Designing a minibinder for a DUF4286 family protein

A tyrosine stands out on a strand of the target, a DUF4286 family protein from Flavobacteriaceae. The site also includes a loop with a proline between two acidic residues, and a helix bearing two lysines and a histidine.

Target sequence: MQKFGYSFPIDPEKVEDWLNFVKEIKHNRSEEFSQMHARIGVYKESWYLQQRNNTYEVVVYTEAESENFMLNFKNDHSDFSNWFRAQVAKFQTIDLDTEIEMPQLVLDWNS

Starting 92-residue binder: SEEEAAREIEREIDRVLDSFSGVISIAELEALLELAKAVAGRLKGTSVEVSTNPMPLKSDPDAVLVVVDVKGTDANGRLLFEVLSAHRVELN

Every structure and change in binding described here is predicted, not measured. All substitutions are in the binder, and each round is compared with the best design so far.

1. Problem: In the binder's helix, E10 and R11 graze target K26 and H27, while D14 salt-bridges target K23 and hydrogen-bonds to H27. True or false: E10D+R11H+D14E boosts predicted affinity. Solution: False; it stays about level, and the starting design stands. E14 still reaches target K23 and H27, with added packing perhaps offsetting the lost salt bridge.

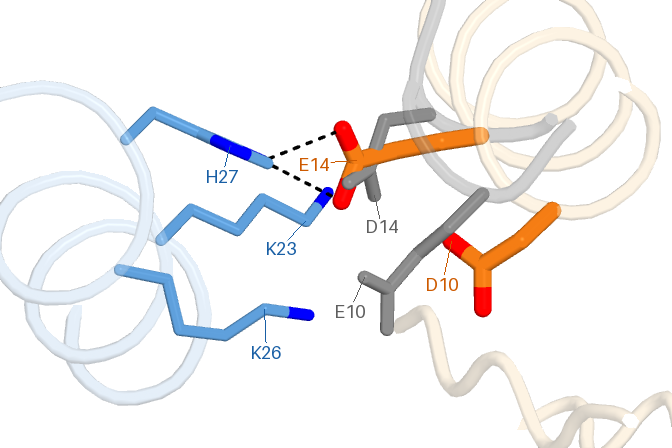
D14E and E10D, old side chains gray and new ones orange, with target K23, K26 and H27 in blue. Here and below, any dashes link polar atoms that lie close in one sampled model; the description keeps to bonds found in a majority of the models.

2. Problem: Binder D14 meets target K23 and H27, and strand residue M55 lies against target P12, N54, T55 and Y56. Does D14G+M55A favor binding or disfavor it? Solution: Neither, the prediction suggests, so the pair is dropped. G14 loses its contacts, but A55 keeps target P12 and Y56, which binder N53, L57 and L65 now also engage between them. Loss and gain may cancel.

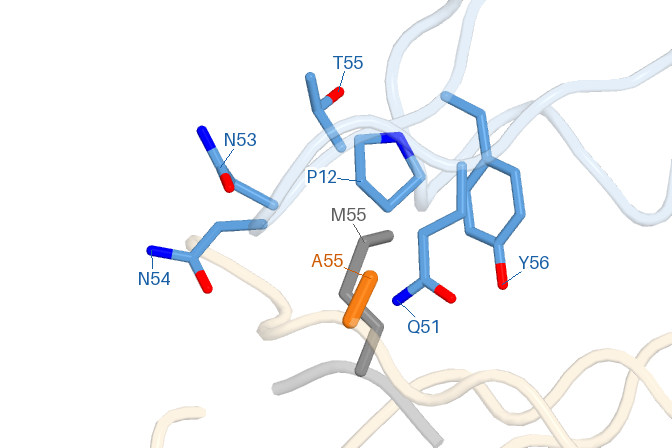
M55A with target P12, N54, T55 and Y56.

3. Problem: Binder D14 and M55 have those same starting contacts, and strand residue L84 rests on target L19 and L49. Does D14E+M55Q+L84E undermine binding? Solution: Yes, predicted binding falls sharply. No reliable bound arrangement emerges. Placing a charge against two leucines is a likely cost, though it is not tested alone.

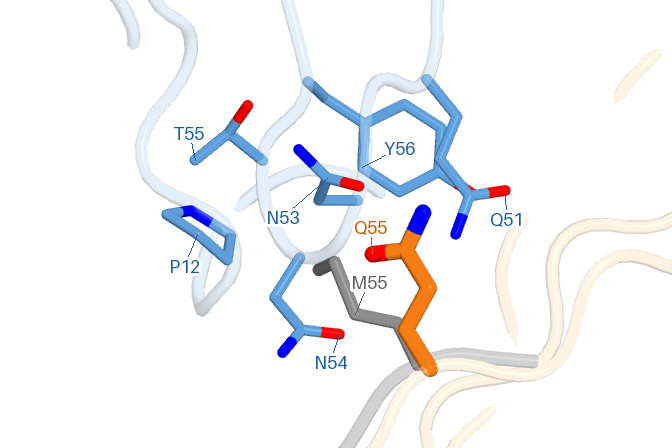
M55Q overlaid on the earlier pose, with target P12, N54 and Y56.

4. Problem: Binder helix residue D18 salt-bridges target K23, E10 grazes target K26, and strand residue S85 brushes target L19 and K23. Is E10Q+D18Y+S85Y better, worse or a tie? Solution: Far worse in prediction. The binder cannot be placed confidently, perhaps because two bulky rings crowd target K23 while removing its charge partner.

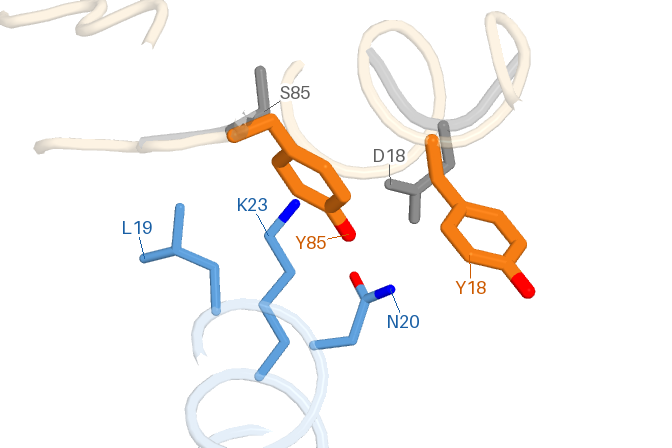
S85Y and D18Y overlaid on the earlier pose, with target L19, N20 and K23.

5. Problem: On the binder's strands, N53 skims target Q51 and Y56, and A86 fits against target V15 and E16. Binder D14 pairs with target K23. What happens to binding with D14T+N53V+A86N? Solution: Predicted binding decreases greatly. With no dependable structure the cause is uncertain, but polar asparagine may not fit alanine's space.

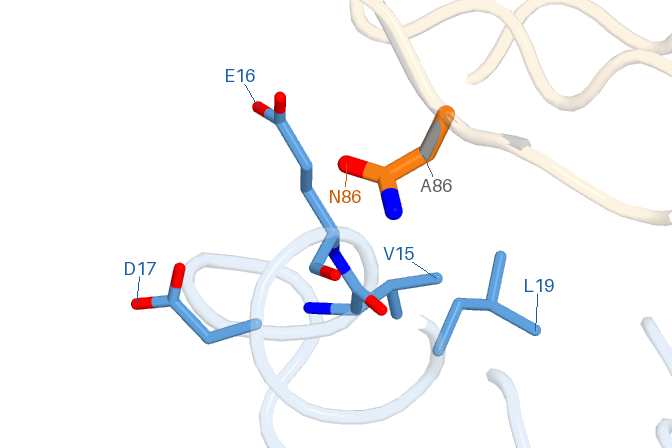
A86N overlaid on the earlier pose, with target V15, E16 and L19.

6. Problem: Binder P54 makes a backbone hydrogen bond to target Q51, and M55 covers target P12 and N54 through Y56. True or false: P54A+M55A boosts predicted affinity. Solution: True, and both carry forward. The backbone bond persists, binder N53 packs against and hydrogen-bonds to target Y56, and binder L57 reaches target P12. Similar contacts in round 2 suggest that a small residue 55 lets its neighbors approach.

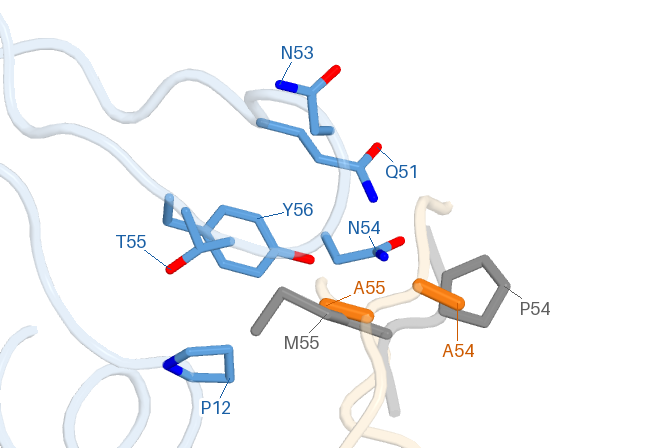
M55A and P54A with target P12, Q51, N54 and Y56.

7. Problem: Binder D14 meets target K23 and H27, while A54 and loop residue K58 make backbone hydrogen bonds to target Q51 and E13, respectively. Does D14E+A54T+K58R undermine this interface? Solution: No, predicted binding improves, and all three are kept. Both backbone bonds remain, and the longer E14 salt-bridges target K26 instead of K23. That reach may help, although D14E brings no gain in round 1's combination.

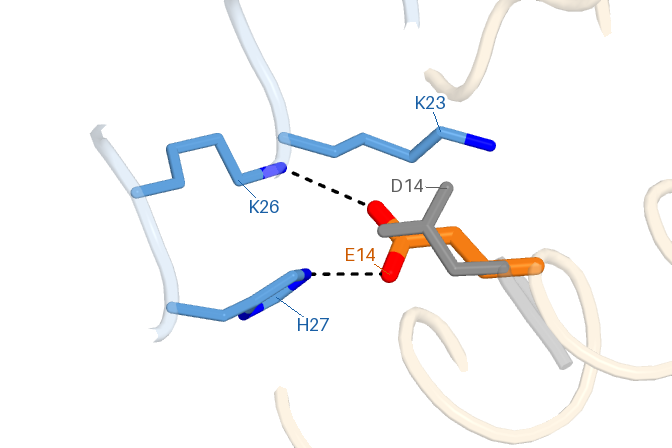
D14E with target K23, K26 and H27.

8. Problem: Binder A55 and L65, on neighboring strands, both touch target P12 and Y56, and L65 also meets target V15. Is A55F+L65F better, worse or a tie? Solution: Far worse in prediction. No convincing complex forms, plausibly because two large rings compete for the same small patch.

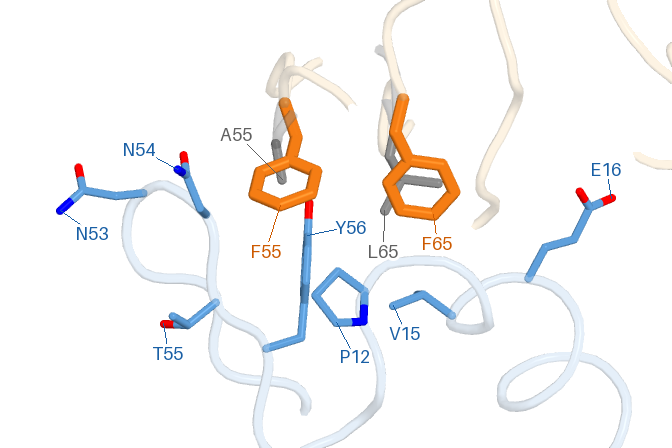
A55F and L65F with target P12, V15 and Y56.

9. Problem: Binder E14 contacts target K23, K26 and H27; binder N53 meets target Q51 and Y56; binder L65 covers target P12, V15 and Y56. What does E14Y+N53M+L65S do to binding? Solution: Predicted binding increases, and all three carry forward. Y14 lies against target K23 and H27 and hydrogen-bonds to K26, while M53 spans target L49, Q50 and Q51. S65 and the A55 backbone hydrogen-bond to target Y56, and binder V67 gains target V15 and L49. Together these probably outweigh binder T54's lost bond to target Q51.

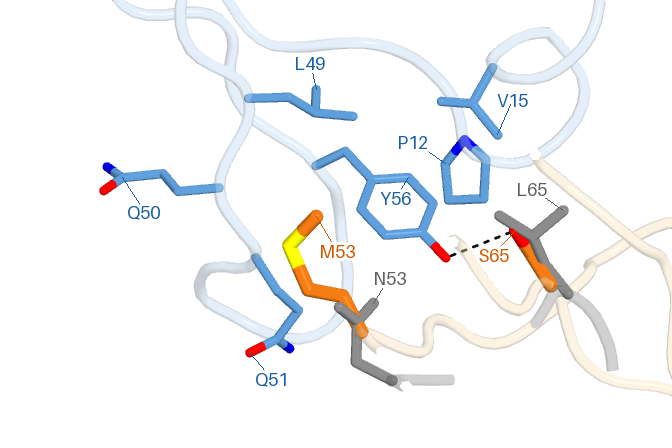
L65S and N53M with target V15, L49, Q50, Q51 and Y56.

10. Problem: Binder T54 now only brushes target Q51 and Y56. In the binder's loop, P56 rests on target N54, and S59 hydrogen-bonds to target E13. True or false: T54S+P56S+S59Y boosts predicted affinity. Solution: False; it drops steeply. The binder's placement becomes uncertain. Losing proline may loosen the loop, and tyrosine may be too long to replace serine's bond.

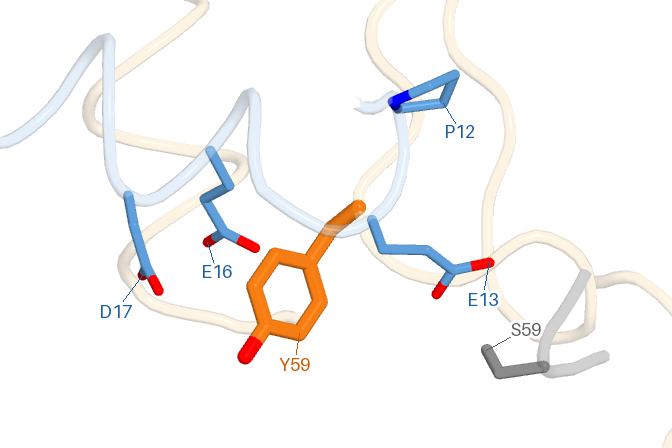
S59Y overlaid on the earlier pose, with target P12, E13 and E16.

11. Problem: Binder loop residue L57 lies against target P12 and E13, R58 now salt-bridges target D11, and S65 bonds to target Y56. Does L57F+R58Q+S65P undermine binding? Solution: Yes, severely in the prediction. No trustworthy structure results, but glutamine lacks arginine's charge and proline lacks serine's hydroxyl and backbone NH, so either could contribute.

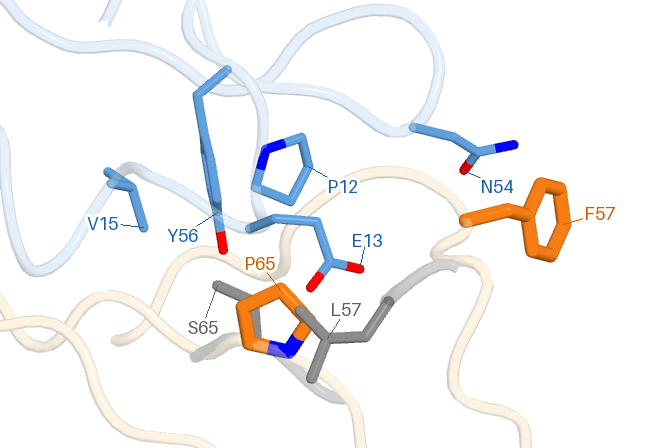
L57F and S65P overlaid on the earlier pose, with target P12, E13 and Y56.

12. Problem: Binder M53 spans target L49 through Q51, P56 touches target N54, and L57 meets target P12 and E13. Is M53Q+P56D+L57M better, worse or a tie? Solution: Far worse in prediction. Q53 bonds to target Y56 and D56 to target N54, but Q53 leaves target L49 and Q50, and M57 leaves target P12. Binder A55 and S65 also lose their bonds to target Y56. The new polar contacts apparently cannot compensate.

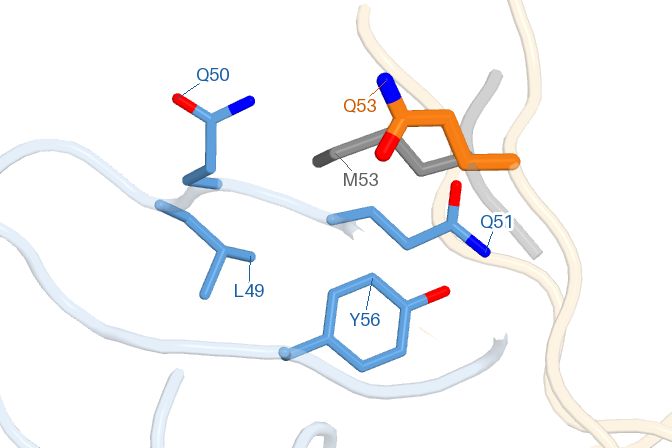
M53Q with target L49, Q50, Q51 and Y56.

13. Problem: Binder D18 pairs with target K23, and A55 nestles against target P12, T55 and Y56. How does binding respond to D18N+A55V? Solution: Predicted binding decreases greatly. No reliable complex is found. Removing the charge, adding a branched side chain in a tight space, or both could be responsible.

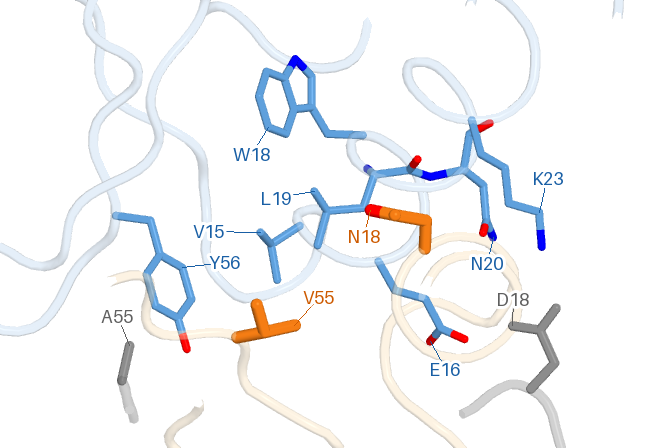
A55V and D18N overlaid on the earlier pose, with target K23 and Y56.

14. Problem: Binder Y14 hydrogen-bonds to target K26, R58 pairs with target D11, and S65 bonds to target Y56. True or false: Y14F+R58I+S65K boosts predicted affinity. Solution: False; it falls a long way. The bound position is unresolved. Each substitution removes a bonding group, so the damage may be shared.

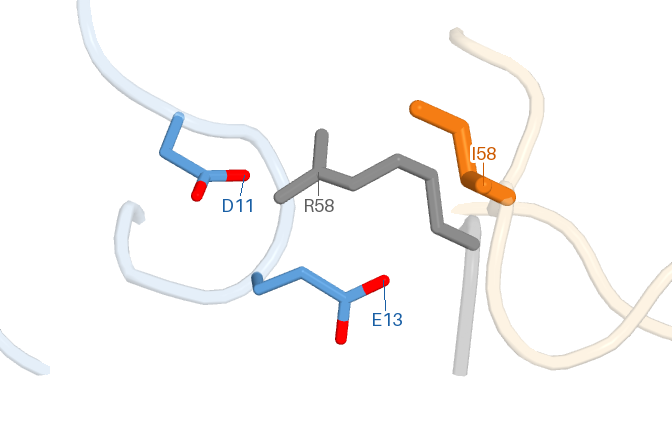
R58I overlaid on the earlier pose, with target D11 and E13.

15. Problem: Binder D18 and R58 salt-bridge target K23 and D11, respectively, and L57 touches target P12 and E13. Does D18Q+L57F+R58P favor binding or disfavor it? Solution: It strongly disfavors predicted binding. P58 settles against target P12 and E13, but both bridges vanish, F57 leaves target P12, and binder E10 and Y14 lose their bonds to target K26. The added packing seems a poor exchange for charge pairing.

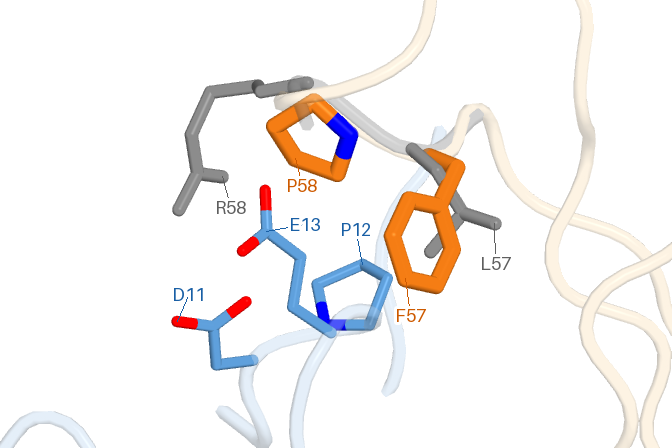
R58P and L57F with target D11, P12 and E13.

16. Problem: Binder M53 lies along target L49 through Q51, with P56 on target N54 and L57 on target P12 and E13. Does M53S+P56Y+L57Y undermine the best design so far? Solution: Yes, predicted binding is far weaker. The new tyrosines keep the loop's packing, but S53 gives up target L49 and Q50. As in round 12, residue 53 bonds to target Y56 while binder A55 and S65 cease to, suggesting that methionine helps set the strand's position.

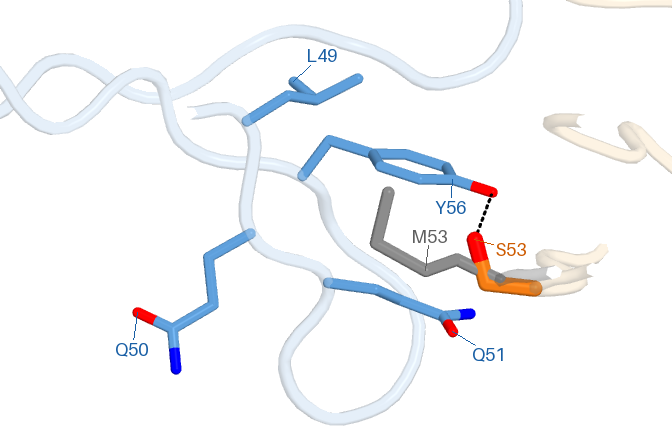
M53S with target L49, Q50, Q51 and Y56.

The best design overall comes from round 9. It carries D14Y+N53M+P54T+M55A+K58R+L65S and is predicted to bind far better than the start.

Final sequence: SEEEAAREIEREIYRVLDSFSGVISIAELEALLELAKAVAGRLKGTSVEVSTMTAPLRSDPDAVSVVVDVKGTDANGRLLFEVLSAHRVELN

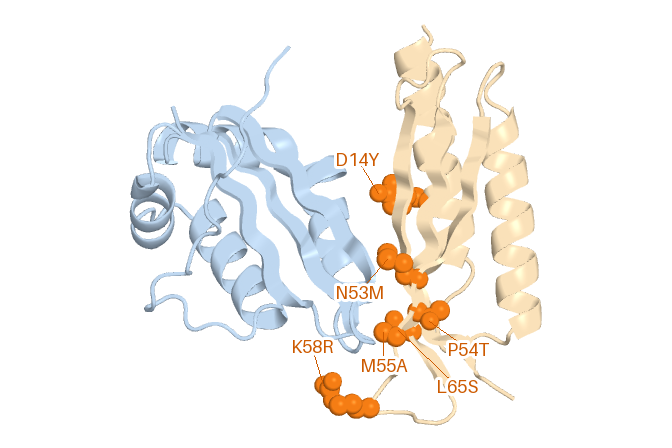
The final complex, target pale blue and binder pale orange, with side chains that differ from the start as orange spheres.

The predictions favor small binder residues around target Y56: alanine at 55 and serine at 65, both hydrogen-bonded to it. Nearby they favor nonpolar packing, with binder M53, V67, L84 and A86 covering target V15, L19 and L49, and binder L57 on target P12.

At the edges they favor complementary charges and hydrogen bonds. Binder E10, Y14 and D18 meet target K23, K26 and H27, while binder R58, S59 and R88 meet target D11 and E13.

Because substitutions come in groups, single-position preferences remain inferences. With that caution, the predictions argue against bulk at binder positions 55 and 65, polar replacements at 53, 84 and 86, aromatic rings in the loop at 56, 57 and 59, and removing the charges at 18 and 58.